Client: What is the target, and where is its site?

Consultant: It is an antibiotic biosynthesis monooxygenase from Pseudomonadota. The site spans several strands and loops, including a loop near the C-terminus.

Client: Here is the target sequence: MRGAFHLLFATLFANLVFVHGASAEEPSKFNVVYYEALPQAKANVASALKAEALASAKGHGVAEAKVLKEIGREERLLVYKALGAEGEPAETSSAAQPAAAPSDTRRNGVIWESPKKPVPAKAVWVVTHVDVTPEYKDSTAEALKALGAANATLNGHVQTIVGQQLNRGNHFTLIEIWANRAAFDAYQGAKSTLDYRTKIAPALGSPYDARLHQSVN

And here is the starting minibinder: MEELVREFLDQLDRIEGLQSSREEKEAIVRRNLRRVFDSEDEEEVEEEYEEIEDHFWFAFRGRPEGREFLEFLERKYPEVREEYLRRRR

The two are predicted to dock like this:
């Protein structure tokens, strides 16, 4: 009995660890694709991207597709796609013509995310790149996870997603959804936010650049 | 070093709407240039300078003064490389 029990227990434990490790270790992904329309084309480009995002959201492996318009710079459009672990299914859109600059695709693994609350009509989508020098990669990942957890306690928080670029581990993408501009402004002044900014400052390789968007779909 | 820092910082400071103070921008510029000047050889100098360009590309691509900064970075590379060589003599 004792030897058989230990063998079965060890076998079951090894099998459970293997199954959980294999299935649980592959993170979800998301992509952000930046488009810059010529000023006179911005409405047409936005409409084309919106139609393509709607079609993509019905496709296999795409959990969400959002077209975001930068507040104050409407020719700057961003397509956010939430993906499964399989990654991005298909091509960059050709619908974003004529363009003022080439499109730019950033592919991320999700290293932390909050549960998502319903998104209000006036929600502000904030996309921030946090690019640090290589030696700060691990401490920055931890600081961003701590920020995400703190955000969940703040009024007007809808969701935070922390991404790490798949081929540039010291470059991070912070996706934040706030119920409105006032909620975002309050978040910027929160103690946890100020503490985070103090902690990350010596790591930054470029100026902190949070960009605010409204959803067009 | 100090002249380069001032030139980089002055050019970077032309970009409006960044959520970094002039003090933070200066620290970032010094950090990036220090990494270049601490390089072992000229191949590493080029690699570290490309990392600087990459750090700033995404932040600035949609801003006219940001494009000016990226063009400035490209133009300044020969001067940065010469300063690296001078400092190692």
């Amino acid at each position: 009995m004792r030897g058989a029990f230990h063998l079965l227990f060890a076998t079951l434990f090894a099998n459970l660890v293997f199954v959980h490790g294999a299935s649980a270790e592959e993170p979800s992904k998301f992509n952000v694709v930046y488009y810059e329309a010529l000023p006179q084309a911005k409405a047409n480009v936005a409409s084309a991207l919106k139609a393509e995002a709607l079609a993509s959201a019905k496709g296999h492996g795409v959990a969400e597709a959002k077209v975001l318009k930068e507040i104050g710079r409407e020719e700057r459009l961003l397509v956010y796609k939430a993906l499964g672990a399989e990654g991005e299914p298909a091509e960059t859109s050709s619908a974003a013509q004529p363009a003022a600059a080439p499109s730019d695709t950033r592919r991320n693994g999700v290293i932390w995310e909050s549960p998502k609350k319903p998104v209000p009509a006036k929600a502000v989508w904030v996309v921030t790149h946090v690019d640090v020098t290589p030696e700060y990669k691990d401490s920055t990942a931890e600081a961003l996870k701590a920020l995400g957890a703190a955000n969940a306690t703040l009024n007007g928080h809808v969701q935070t997603i922390v991404g790490q670029q798949l081929n540039r581990g010291n470059h991070f993408t912070l996706i934040e959804i706030w119920a409105n501009r006032a909620a975002f402004d309050a978040y910027q002044g929160a103690k946890s936010t100020l503490d985070y900014r103090t902690k990350i400052a010596p790591a930054l390789g470029s100026p902190y650049d949070a960009r605010l968007h409204q959803s067009v779909n | 070093m100090e002249e380069l820092v001032r030139e980089f910082l002055d050019q970077l400071d032309r970009i409006e709407g960044l959520q970094s103070s002039r003090e933070e921008k200066e620290a970032i510029v010094r950090r990036n240039l220090r990494r270049v000047f601490d390089s072992e050889d000229e191949e590493e100098v080029e690699e570290e300078y490309e990392e600087i360009e990459d750090h700033f590309w995404f932040a600035f691509r949609g801003r006219p003064e940001g494009r000016e900064f990226l063009e400035f970075l490209e133009r300044k590379y020969p001067e940065v490389r010469e300063e690296y060589l001078r400092r190692r003599r």

How should I read your answers?

Consultant: All structures and binding changes here are computed predictions, not experimental observations. Each round alters the binder and is compared with the parent, the best design so far.

Client: The first round is p.Arg31Glu, in helix 2.

Consultant: It is predicted to be harmless, and the parent stays. Arg31 lies against target Thr133 and Pro202 and hydrogen-bonds to the backbone of Pro202 and Leu204. Glutamate gives this up and sits near the target's like-charged Glu135. New contacts elsewhere may compensate.

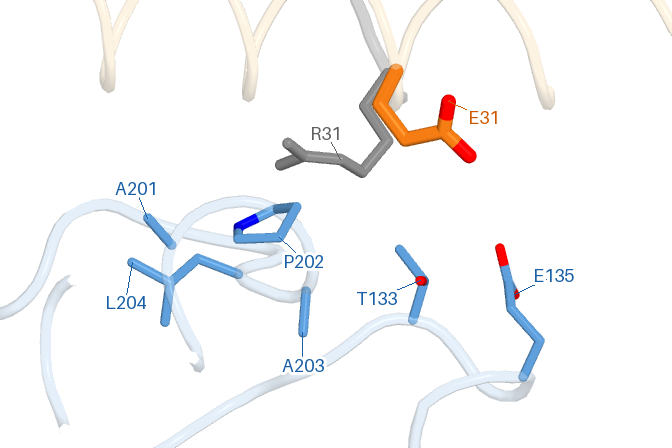
p.Arg31Glu near Thr133, Glu135 and Pro202, with the old side chain gray, the new one orange and target residues blue. Each close-up shows one of several predicted models, with close polar atoms joined by dashes; the discussion ignores those that don't recur across predictions.

Client: What about p.His55Asn, in helix 3?

Consultant: This is a better predicted binder and becomes the parent. Histidine rests against target Asp131, His171 and Gly205. Asparagine keeps the Gly205 contact and hydrogen-bonds to His171, so a compact amide seems to suit this polar spot.

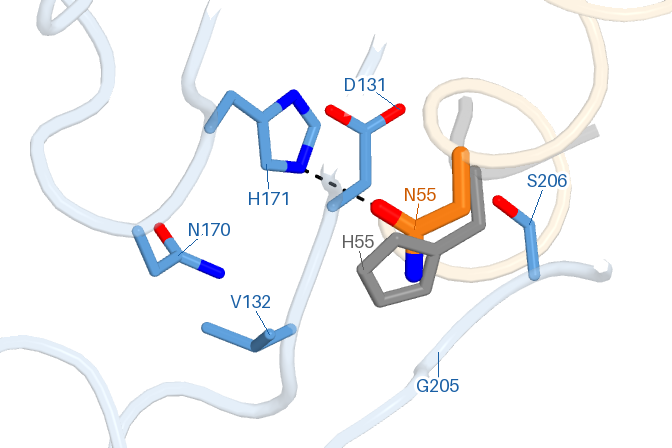
p.His55Asn with target Asp131, His171 and Gly205.

Client: And p.Asn55Val at the same position?

Consultant: Predicted affinity falls, so Asn55 stays. Valine still touches target Gly205, but its side chain cannot hydrogen-bond to His171. That suggests small size alone is not enough.

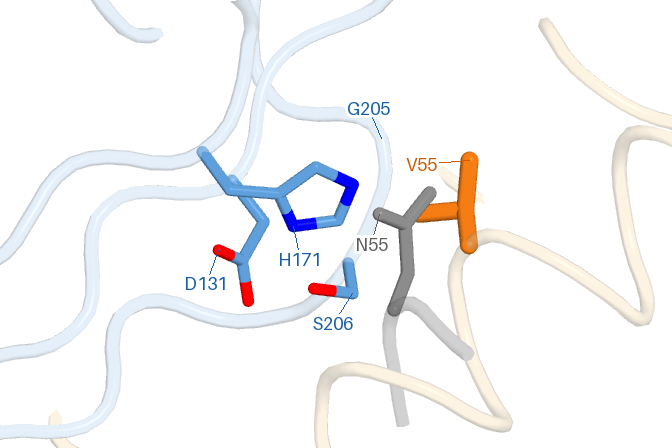
p.Asn55Val with target His171 and Gly205.

Client: How do p.Glu51Leu and p.Asp54Trp in helix 3 fare with p.Arg67Lys in helix 4?

Consultant: Together they are predicted to weaken binding. Both acids form salt bridges with target Arg168, and Glu51 also hydrogen-bonds to Asn170. Leucine only grazes Arg168, while tryptophan lies against it without pairing its charge. Lys67 loses the arginine's salt bridge to target Glu36. Lost charge pairing is a plausible cause, though no substitution is isolated.

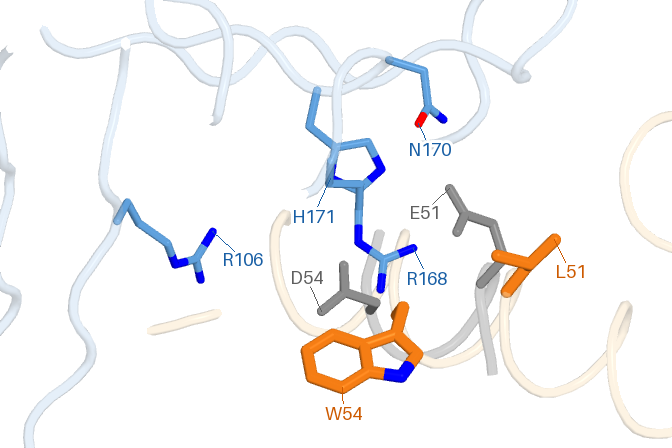
p.Asp54Trp and p.Glu51Leu by target Arg168 and Asn170.

Client: Next is p.Gln19Arg, in the loop before helix 2, with p.Ile28Ala and p.Asn32Leu in that helix.

Consultant: This is a far poorer predicted binder, and its pose shifts. Gln19's backbone hydrogen-bonds to target Arg197 and Tyr208. Arg19 loses those bonds, reaching Gln188 but approaching the positive Arg181. Ile28 covers the target loop from Leu204 to Pro207, which alanine hardly reaches, and Leu32 drops asparagine's bond to the Gly205 backbone. Any of these could contribute.

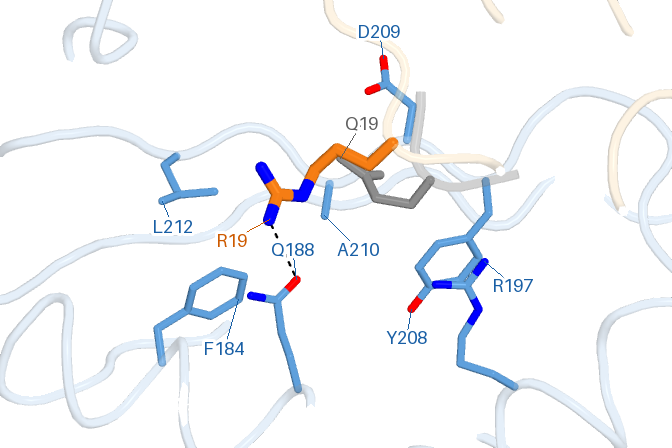
p.Gln19Arg among target Gln188, Arg197 and Tyr208.

Client: What of p.Leu12Ser in helix 1, plus p.Gln19Met and p.Arg31Lys?

Consultant: Predicted affinity is about level, so the parent stands. Serine gives up most of leucine's contact with target Pro207. Methionine preserves the backbone bonds to Arg197 and Tyr208 and adds nonpolar contact with target Phe184. Lysine, like arginine, donates hydrogen bonds to the target backbone at Pro202 and Leu204.

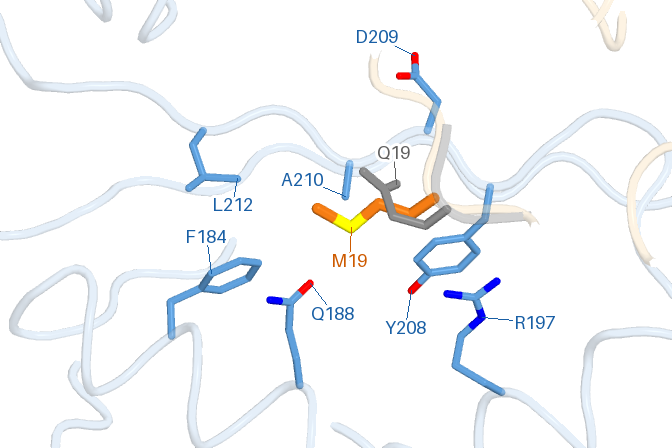
p.Gln19Met with target Phe184, Arg197 and Tyr208.

Client: And p.Leu12Trp alone?

Consultant: It is predicted to impair binding severely. Tryptophan contacts target Pro207 as leucine does, but binder Gln19 loses its backbone bonds to Arg197 and Tyr208. The bulky ring may push the binder's loop out of place.

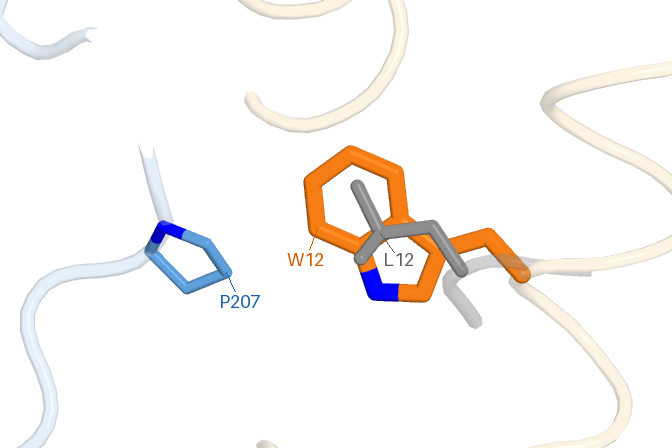
p.Leu12Trp beside target Pro207.

Client: What does p.Leu18Ile do, in that loop?

Consultant: Predicted affinity falls sharply. Leucine touches target Pro207 and Asp209, isoleucine only Pro207. The binder's Gln19 also loses contact with Asp209, and its Ser20 with Pro207. These side chains are isomers, so branching close to the backbone may be the problem.

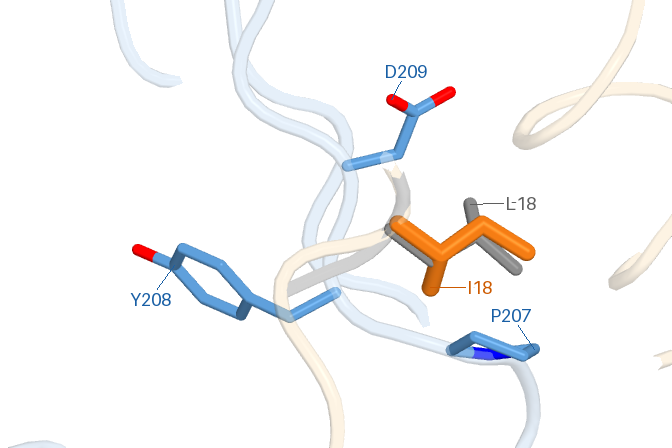
p.Leu18Ile with target Pro207, Tyr208 and Asp209.

Client: How about p.Ser20Thr, also in the loop, with p.Asn32Gln and p.Glu51Asp?

Consultant: The set is predicted to be very harmful. Thr20 and Gln32 retain the bonds to the target backbone at Tyr208 and Gly205. Asp51 keeps target Arg168 and Asn170 and adds His171. These contacts don't explain the drop, but binder Gln19 loses its hold on Arg197, Asp209 and Ala210, which may matter.

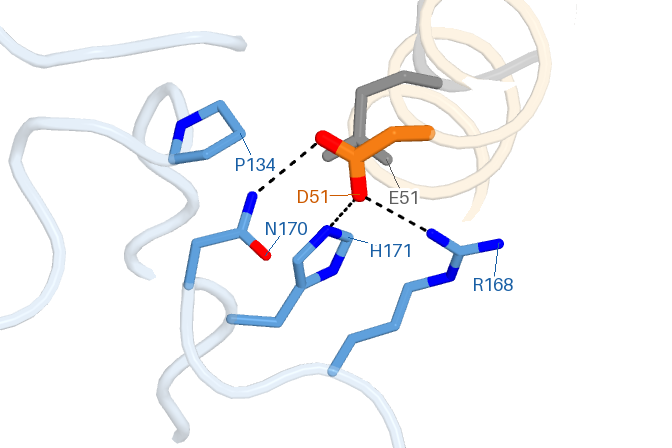
p.Glu51Asp with target Arg168, Asn170 and His171.

Client: What happens with p.Arg61Ile, in the loop after helix 3?

Consultant: Predicted binding is essentially unchanged, and the parent stays. Arginine bonds to the target's Pro102 backbone and touches Asp104. Isoleucine rests against Tyr34 and Asp104, while its backbone bonds to target Arg211. The positive charge appears dispensable.

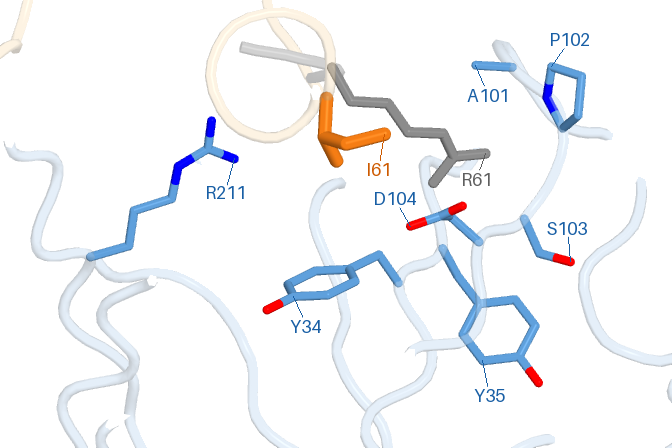
p.Arg61Ile near target Tyr34, Pro102 and Asp104.

Client: And p.Gln19Asp with p.Arg22Gln in helix 2 and p.Phe58Gly in helix 3?

Consultant: The combination is predicted to be harmless, but does not replace the parent. Asp19 keeps the backbone bonds to target Arg197 and Tyr208 and adds a salt bridge to Arg197. Neither residue at binder position 22 makes lasting contact. Gly58 trades the ring's packing on target Arg106 and His129 for a backbone bond to Arg106.

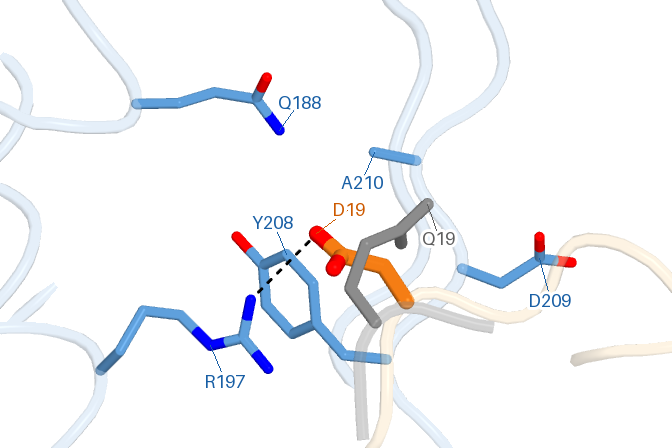
p.Gln19Asp with target Arg197 and Tyr208.

Client: What about p.Gln19Ala with p.Arg31Gln and p.Arg35Ile, both in helix 2?

Consultant: They are predicted to weaken binding greatly. Ala19 only brushes target Tyr208, and the backbone bonds are gone. Gln31 bonds to target Thr133 and Leu204 but loses Pro202. Ile35 still touches Thr133 but cannot keep arginine's salt bridge to Glu135. Since Arg31 is replaceable in other rounds, positions 19 and 35 are likelier causes.

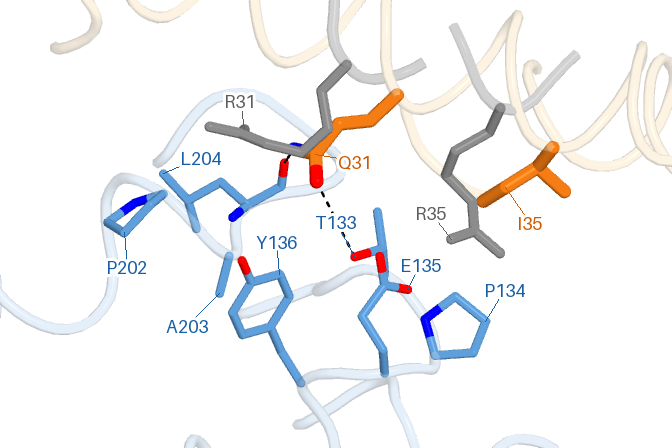
p.Arg31Gln and p.Arg35Ile by target Thr133, Glu135 and Pro202.

Client: How does p.Leu18Val fare?

Consultant: It is a poorer predicted binder. Valine loses leucine's packing on target Pro207 and scarcely reaches Tyr208 and Asp209. Like isoleucine, it branches early, which supports a preference for leucine's shape. The contacts don't explain why isoleucine fares worse.

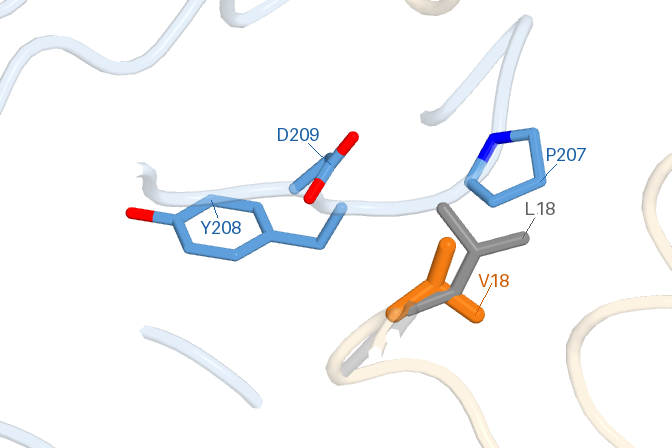
p.Leu18Val with target Pro207, Tyr208 and Asp209.

Client: Now p.Glu24Tyr and p.Arg31Tyr in helix 2, with p.Ala59Thr in helix 3?

Consultant: Predicted affinity drops steeply, and the variant cannot be placed reliably on the target. In the parent, Glu24 pairs with target Arg197, Arg31 bonds to the target backbone, and Ala59's backbone bonds to target Arg211. Lost charges or added bulk could be responsible, but the new contacts are unknown.

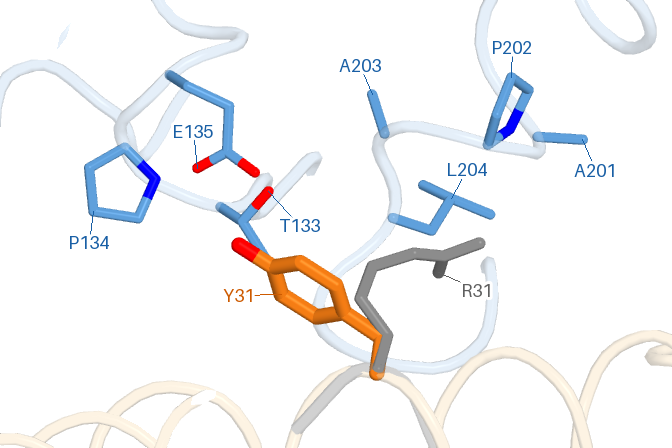
p.Arg31Tyr laid onto the parent's pose, near target Thr133, Pro202 and Leu204.

Client: And p.Lys25Tyr, also in helix 2?

Consultant: It is predicted to be harmful. Both side chains only skim target Pro207, yet binder Leu12 loses Pro207, Leu18 loses Asp209, and Gln19 loses its backbone bond to Tyr208. The ring may disturb its neighbours indirectly.

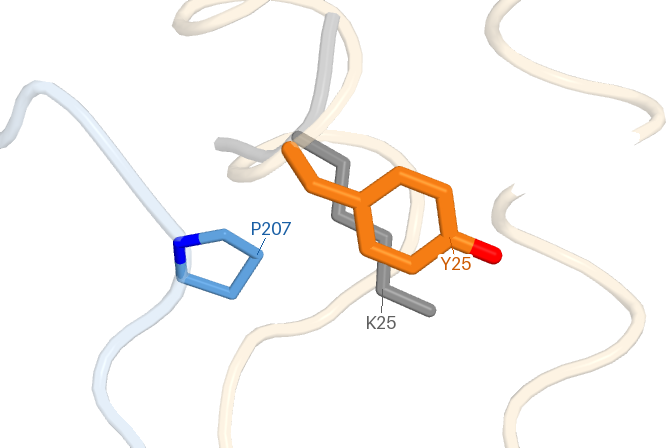
p.Lys25Tyr beside target Pro207.

Client: What about p.Phe58Gly, p.Ala59Gly and p.Arg61Val together?

Consultant: They are predicted to improve binding, and this becomes the parent. Gly58 again swaps ring packing for a backbone bond to target Arg106, and binder Trp57 gains one too. Gly59 loses alanine's bond to target Arg211 and makes only light contacts. Val61 keeps touching target Asp104 and exchanges the Pro102 bond for a backbone bond to Arg76. Smaller side chains may let the backbone settle against these arginines, but no single substitution can take the credit.

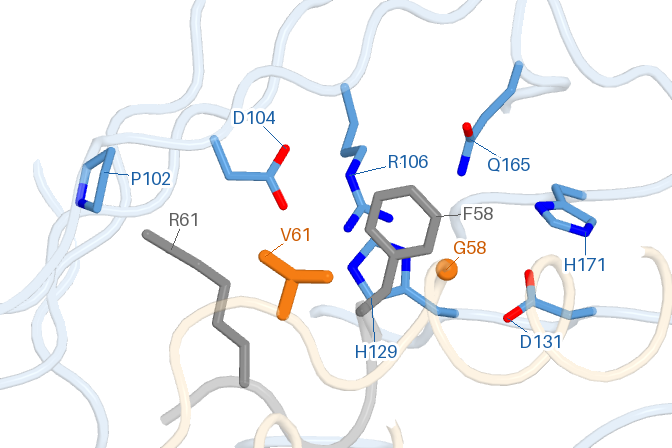
p.Arg61Val and p.Phe58Gly near target Asp104, Arg106 and His129.

Client: Which design is best overall?

Consultant: That one, carrying p.His55Asn, p.Phe58Gly, p.Ala59Gly and p.Arg61Val. It is a far better predicted binder than the start, with a confidently modelled interface.

Its sequence is: MEELVREFLDQLDRIEGLQSSREEKEAIVRRNLRRVFDSEDEEEVEEEYEEIEDNFWGGFVGRPEGREFLEFLERKYPEVREEYLRRRR

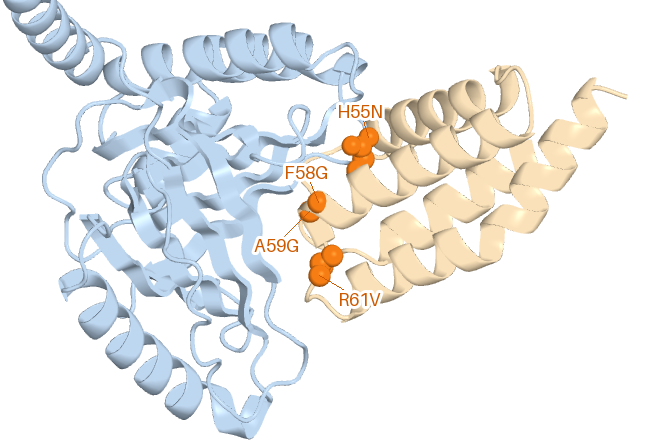
The final complex, with the target pale blue, the binder pale orange and side chains that differ from the start as orange spheres.

Client: So what does this target want from a binder?

Consultant: The predictions favor a close fit along target Leu204 to Ala210. Binder Leu12, Leu18, Ile28 and Phe56 surround Pro207, while positions 19 and 20 hydrogen-bond to Tyr208. Leucine is preferred at 18. Position 19 accepts glutamine, methionine or aspartate in the combinations tried, all preserving its backbone bonds.

They also favor a small hydrogen-bonding side chain at binder position 55, facing target His171, and glycines at 58 and 59 together with valine at 61. Acids facing target Arg168 and Arg197, and an arginine facing Glu135, look worth keeping, though they are only changed in groups. Binder position 31 is fairly tolerant.

They disfavor large aromatics at binder positions 12 and 25, early branching at 18, valine at 55, and changes that loosen position 19's backbone from target Arg197 and Tyr208.